An aspartate set among leucine, valine and isoleucine side chains marked the site studied on RsfS, the ribosomal silencing factor of Gammaproteobacteria. A two-helix minibinder of 64 residues lay across the strands that carried them.

Target sequence: MQSKTLREFIIDKLDDLKGDAIVAIDVQGKSDITDCMILCTGTSTRHVSALADNLIQESRLAGIRALGTEGQKLSDWVVIDFGEVIVHVMQEESRRVYELEALWSE

Starting binder: MSKREKRKLRAIEYAVRSYIPLQRIALRRILASDDPEVIEEMKKRRIRIVKYFFRTLRRIEREP

This is the structural model for those sequences.
Amino acid sequence: MQSKTLREFIIDKLDDLKGDAIVAIDVQGKSDITDCMILCTGTSTRHVSALADNLIQESRLAGIRALGTEGQKLSDWVVIDFGEVIVHVMQEESRRVYELEALWSE
Amino acid sequence: MSKREKRKLRAIEYAVRSYIPLQRIALRRILASDDPEVIEEMKKRRIRIVKYFFRTLRRIEREP
């Protein structure tokens, strides 16, 4: 799946479960590890877990294979690596501590 | 500690927290795979993640 189509799919699934502050950062030409980074905020660890689990389940149903997932045990910050897109689903506290867009926008 | 210095340390902490999961994902795929093409691809990705991490650290240190 092309990275544009993949990022649209991911954003749709995060939005379906009311993910907050969804931001997509295009890093093509700036990063070797991915084309796009998507940030999403959950209101609780349960919400972060639900957002991540739904995205993983829906991506599998759509024939999209993630490289892996980390952080679901605590669910304060979950990373889902699709290769062409990397997704960070974070509890509000984690999101607020860091100026995330600035870190990757350079 | 100054406001600027605190901001840099928080950026470093964030970089570390994003780096570790990406490495773990790549390493798990290497260790779980019997496919030489998957192994080679993930070894290359692991190295790219290392390089990206150190580039990020250098960028943070250079900020005024």

All structures and binding effects here were computed rather than measured, and may be mistaken. Each variant was compared with the parent sequence, meaning the best design up to that point, and every substitution was in the binder.

## Variant 1: E13->R and E63->L

With E13->R and E63->L, predicted binding was stronger. Neither glutamate had held a steady contact, nor did the new R13, but L63 in the binder's tail grazed target A102 and L103. Binder Y52 and R59 gained packing against target W104 and L103, respectively, while Y14 left target Y98. Leucine plausibly suited this hydrophobic patch better than glutamate, though its effect was not isolated. Both substitutions were carried forward.

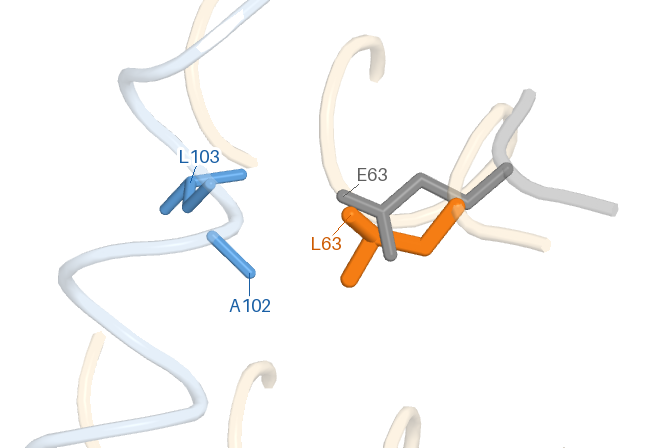
E63->L beside target A102 and L103 (blue), with the old side chain (gray) overlaid on the pose of the new (orange). In every panel, a dashed line is a polar contact in that particular model; the description keeps to bonds found in a majority of the models.

## Variant 2: R7->Y and R28->M

R7->Y with R28->M was predicted to diminish binding, and both were dropped. On the first helix, Y7 traded a salt bridge to target E99 for hydrogen bonds to the backbone of E99 and L100. M28 lost arginine's salt bridge to target E70 and its bond to the T69 backbone. Leaving two acidic residues with fewer positive partners was a likely cost.

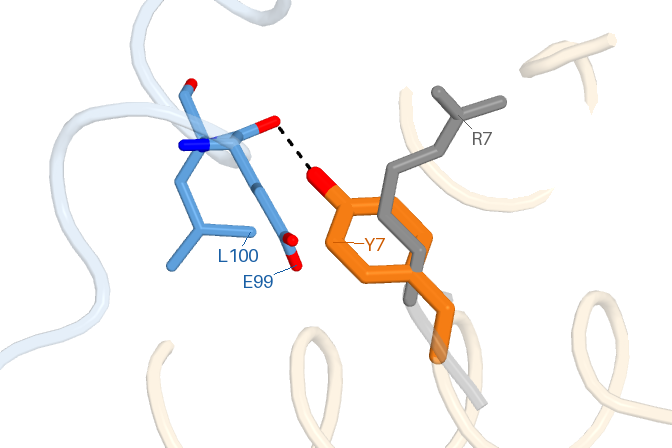
R7->Y beside target E99 and L100.

## Variant 3: A11->H, R13->E and Y52->N

Combining A11->H, the reversion R13->E and Y52->N scored above the parent sequence and replaced it. Where alanine had made no steady contact, H11 hydrogen-bonded to the target backbone at Y98 and E99 and rested against A102 and L103. The restored E13 bonded to target Y98. On the second helix, Y52 had covered target I33, M37 and W104; the smaller asparagine kept I33 and added hydrogen bonds to S31 and D32. Any of these new polar contacts could have contributed.

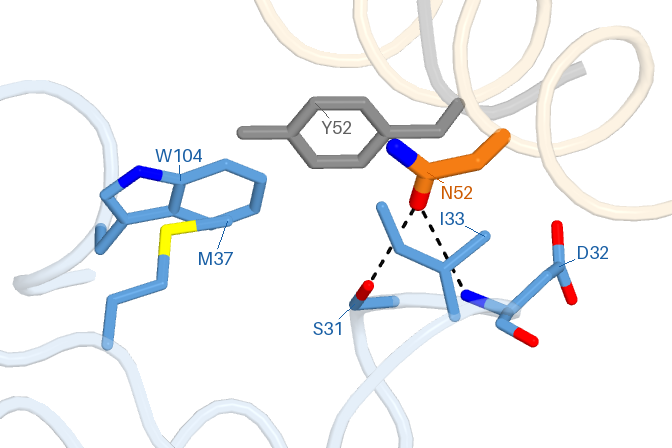
Y52->N among target S31, D32, I33, M37 and W104.

## Variant 4: R7->H and R59->L

Predicted binding was much weaker after R7->H and R59->L, so neither was kept. H7 only brushed target E99, against which arginine had packed. R59 had lain along target W104 and bonded to the backbone of L103 and E106, which a leucine side chain cannot do. Binder R10 and H11 also lost contacts, suggesting that this end of the interface had loosened.

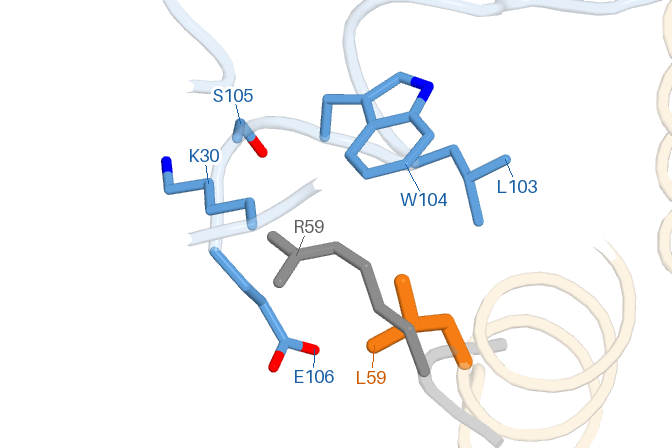
R59->L near target K30, L103, W104 and E106.

## Variant 5: L22->A

The single substitution L22->A was predicted to be severely damaging. Leucine had reached from the first helix to target I86 and D81, the aspartate on the strands. With alanine, the binder could not be placed reliably, perhaps because a methyl group left the middle of the interface unfilled. Leucine stayed.

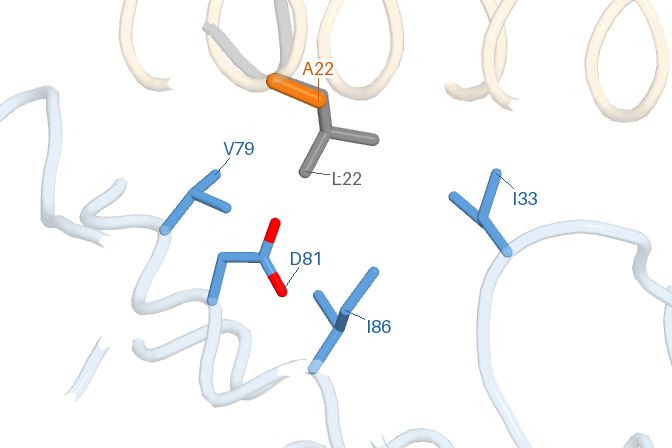
L22->A, overlaid on the earlier pose, with target I33, V79, D81 and I86.

## Variant 6: Y14->R and K51->R

The variant carrying Y14->R and K51->R scored below the parent sequence and was set aside. R14 bonded to the target backbone at Y98 and E99 but gave up tyrosine's packing with W77, and binder R10 and H11 lost contacts too. R51 formed a salt bridge with target D32. The added polar contacts apparently did not repay the losses around the aromatic ring.

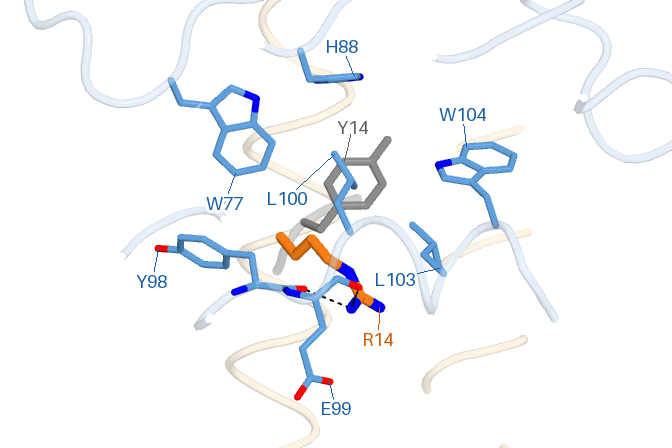
Y14->R among target W77, Y98, E99, L100 and L103.

## Variant 7: R29->I, R45->Y and R48->K

Together, R29->I, R45->Y and R48->K were predicted to diminish binding sharply and were discarded. No dependable bound arrangement emerged. In the parent sequence, R29 and R45 had leaned on target L67, and R45 had also paired with target D81 and bonded to the I33 backbone. R48 had made only glancing contact. Losing R45 was thus a plausible cause, though not an isolated one.

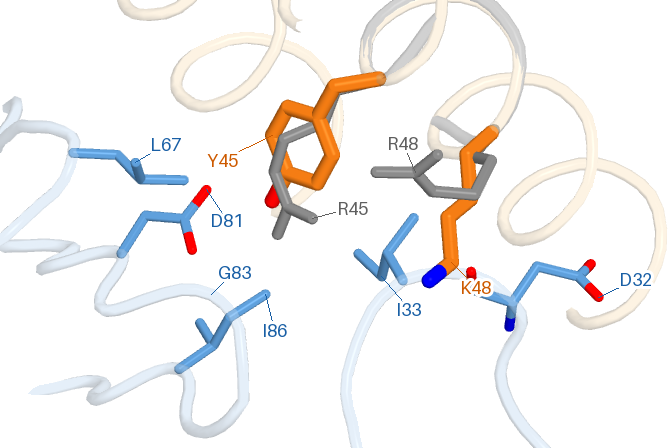
R45->Y and R48->K, overlaid on the earlier pose, with target D32, I33, L67 and D81.

## Variant 8: E13->T, R24->K and R45->K

E13->T, R24->K and R45->K gave far weaker predicted binding and went no further. The lysines preserved the salt bridges to target E70 and D81. However, K45 lost the hydrogen bond to the target's I33 backbone, and T13 lost the one to target Y98. Charge alone seemed insufficient: arginine's branched tip can bridge several acceptors more readily than lysine's amine.

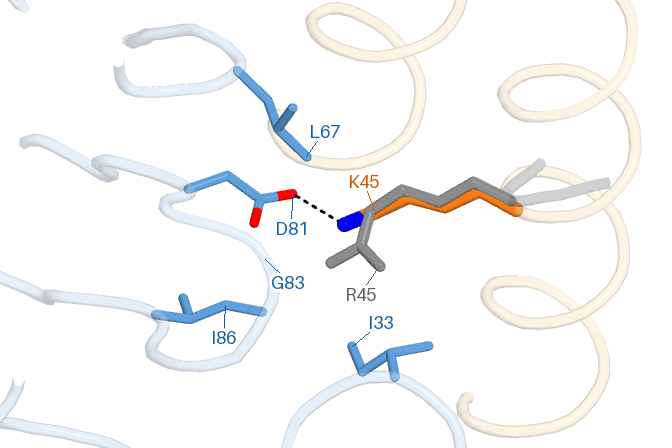
R45->K near target I33, L67 and D81.

## Variant 9: P21->A

P21->A was predicted to boost binding and entered the parent sequence. Alanine sat against target E70 and V79 just as proline had, so the contacts did not explain the gain. Proline interrupts helical hydrogen bonding, and removing it may have steadied the first helix.

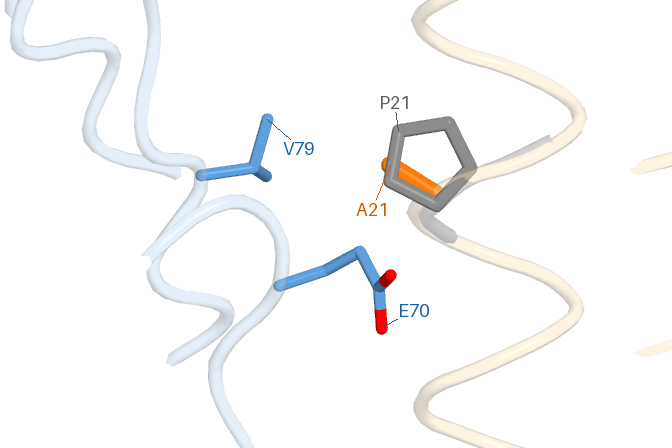
P21->A beside target E70 and V79.

## Variant 10: M42->G, R46->A and N52->D

M42->G, R46->A and N52->D were predicted to be tolerated, without an advantage, and the parent sequence stood. G42 lost methionine's contact with target L67, while position 46 had none to lose. D52 kept hydrogen bonds to target S31 and the D32 backbone despite the like charge nearby. New contacts from binder Y14 and S18 may have offset the losses.

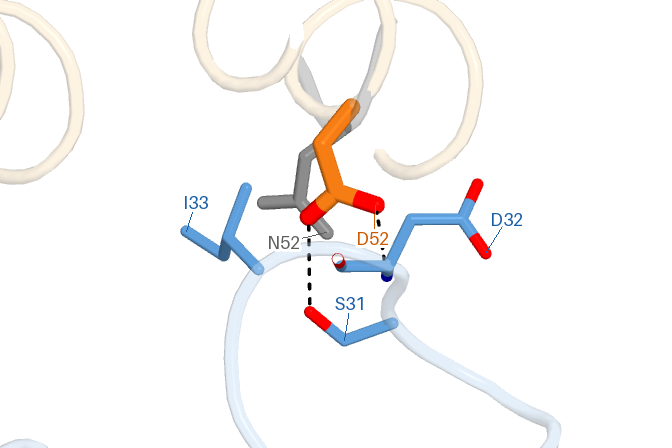
N52->D beside target S31, D32 and I33.

## Variant 11: A32->E

A32->E left predicted binding essentially unchanged and was not adopted. Neither side chain at this position, late in the first helix, steadily touched the target, which probably explained the indifference to charge.

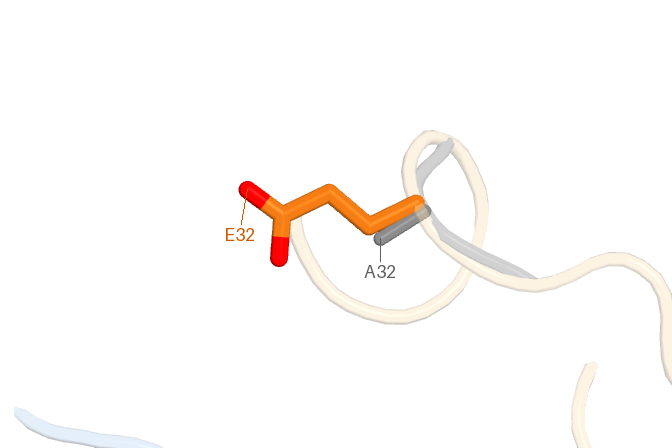
A32->E, with no target residue close enough to draw.

## Variant 12: L63->Y

Predicted binding weakened with L63->Y, so leucine was retained. Tyrosine lay against target E106 instead of L103, and binder T56 came away from target W104. The larger, more polar ring seemed a poorer match for the hydrophobic patch.

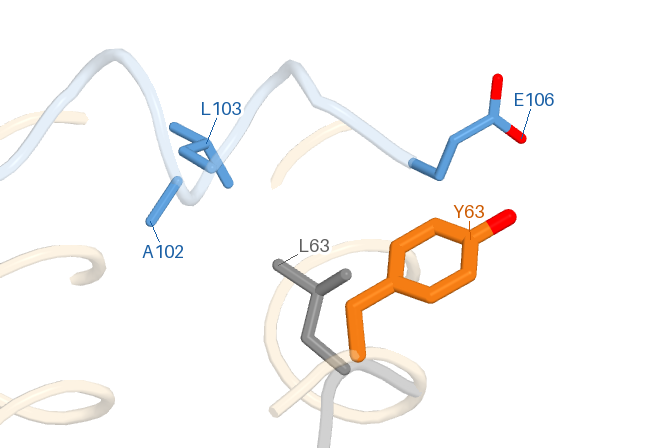
L63->Y near target A102, L103 and E106.

## Variant 13: R10->Q and R17->Y

The pair R10->Q and R17->Y scored far below the parent sequence, which remained in place. Q10 still touched target V97 but lost its backbone hydrogen bond and the salt bridge to E99. Y17 engaged target W77 and V79, but arginine's salt bridge to D76 and hydrogen bond to Y98 disappeared. The binder also shifted, suggesting that these charge pairs had helped position it.

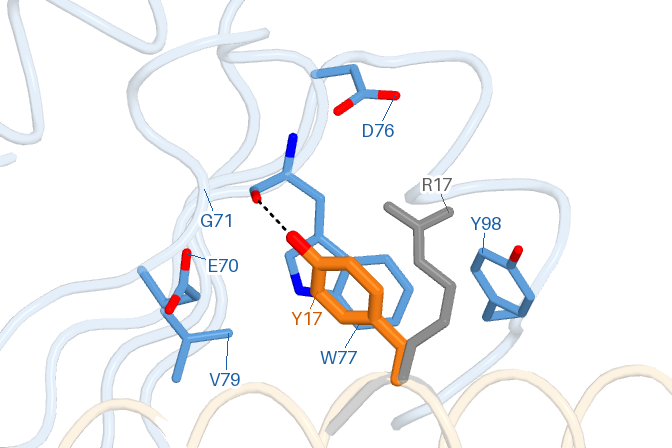
R17->Y among target D76, W77, V79 and Y98.

## Variant 14: S18->N and Y19->T

S18->N with Y19->T was predicted to be advantageous, and both were carried forward. Serine had skimmed target H88, and asparagine lightly reached W77 and V79 as well; position 19 made no steady contact either way. The benefit may have been indirect, since binder Y14 gained a hydrogen bond to target H88, while H11 and I60 settled against target A102 and L103, respectively.

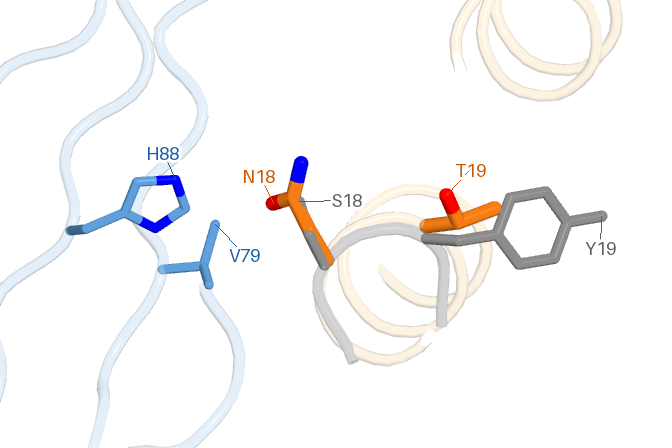
S18->N and Y19->T near target V79 and H88.

## Variant 15: E13->Q, R17->L and N52->H

With E13->Q, R17->L and N52->H, the variant scored about level with the parent sequence and was not kept. Q13 and L17 maintained packing with target Y98 and W77, but both hydrogen bonds to Y98 and the salt bridge to D76 were lost. H52 still bonded to target S31 and added contact with W104. Either that compensated, or the lost polar contacts were dispensable.

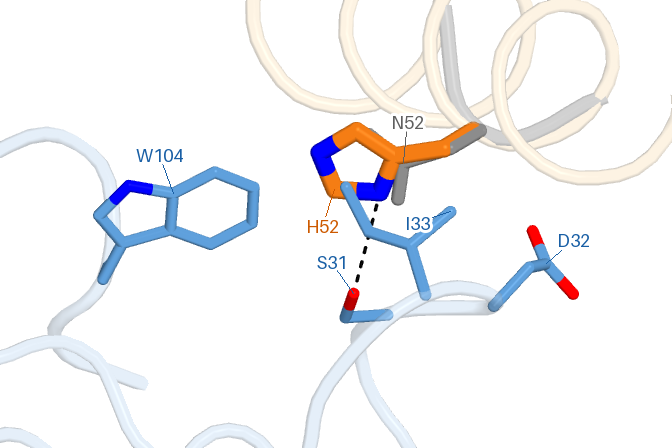
N52->H near target S31, D32, I33 and W104.

## Variant 16: R24->H, R48->N and N52->L

R24->H, R48->N and N52->L were predicted to be highly damaging and were dropped. H24 replaced the salt bridge to target E70 with a hydrogen bond, and position 48 remained marginal. L52 kept contact with target I33 but lost the bonds to S31 and the D32 backbone. Both the missing charge and the unpartnered polar loop could have mattered.

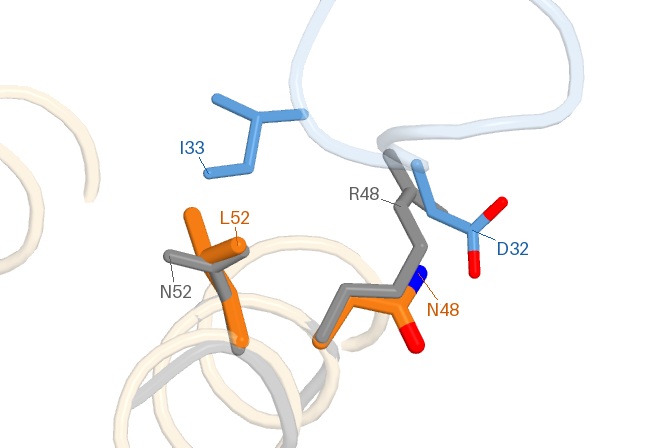
N52->L and R48->N beside target D32 and I33, with the old binder overlaid on the new pose.

## Variant 17: H11->N and R28->K

After H11->N and R28->K, predicted binding was much weaker, and the parent sequence was retained. N11 held only the bond to the target's Y98 backbone, losing E99, A102 and L103. K28 kept the salt bridge to target E70 but not the T69 backbone bond. As in variant 8, lysine preserved charge while shedding a backbone contact, although its share of the effect was unknown.

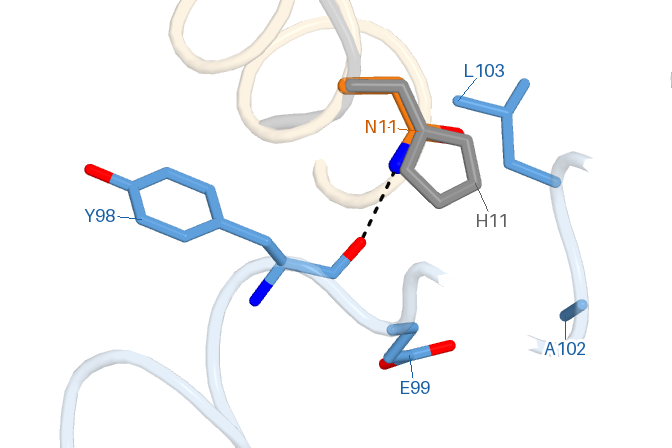
H11->N among target Y98, E99, A102 and L103.

## Variant 18: A21->L, R28->E and R45->A

The combination of A21->L, R28->E and R45->A scored far below the parent sequence and was discarded. Its placement on the target was too uncertain to assign contacts. Judging from the parent sequence, L21 could have crowded target E70 and V79, E28 could have repelled target E70, and A45 could not have paired with target D81.

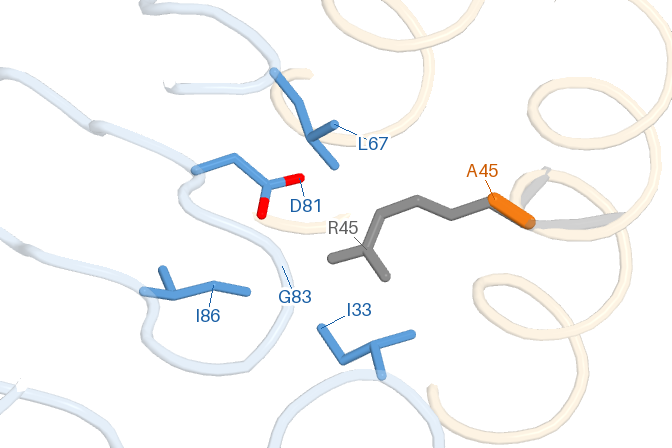
R45->A, overlaid on the earlier pose, with target I33, L67 and D81.

## What the predictions favored

The best design was variant 14, which scored far above the start and carried A11->H, S18->N, Y19->T, P21->A, Y52->N and E63->L. Its interface was predicted with confidence.

Final binder: MSKREKRKLRHIEYAVRNTIALQRIALRRILASDDPEVIEEMKKRRIRIVKNFFRTLRRIERLP

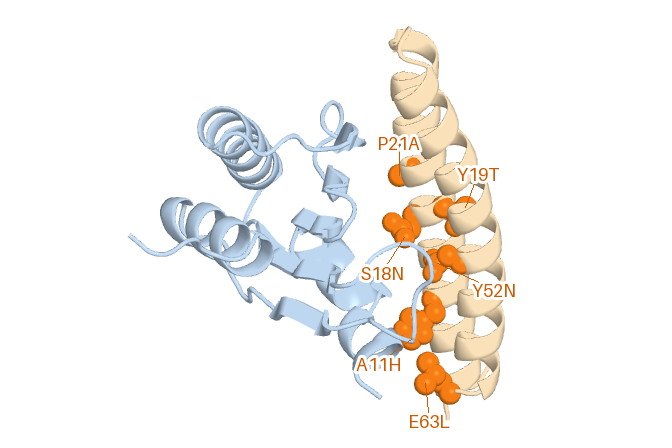
The final complex, with the target pale blue, the binder pale orange and side chains that differ from the start as orange spheres.

Over the target's strands, the predictions favored a nonpolar binder core of A21, L22 and I25. Single substitutions supported alanine over proline at 21 and leucine over alanine at 22; I25 was never varied. Around this core, they favored arginines at 24 and 28 for target E70, and at 45 for target D81, although that evidence came from combined substitutions.

Along target Y98 to W104, the preferred binder offered rings at H11 and Y14, arginine at 59 and leucine at 63, with R7 and R10 nearby. Facing the target loop from S31 to I33, binder position 52 did best with a side chain that hydrogen-bonded to S31: asparagine, with aspartate or histidine tolerated in combination. The changes to avoid, on these predictions, were shrinking L22, keeping proline in the first helix, placing tyrosine at 63, and replacing the arginines that gripped the target's backbone, even with lysine.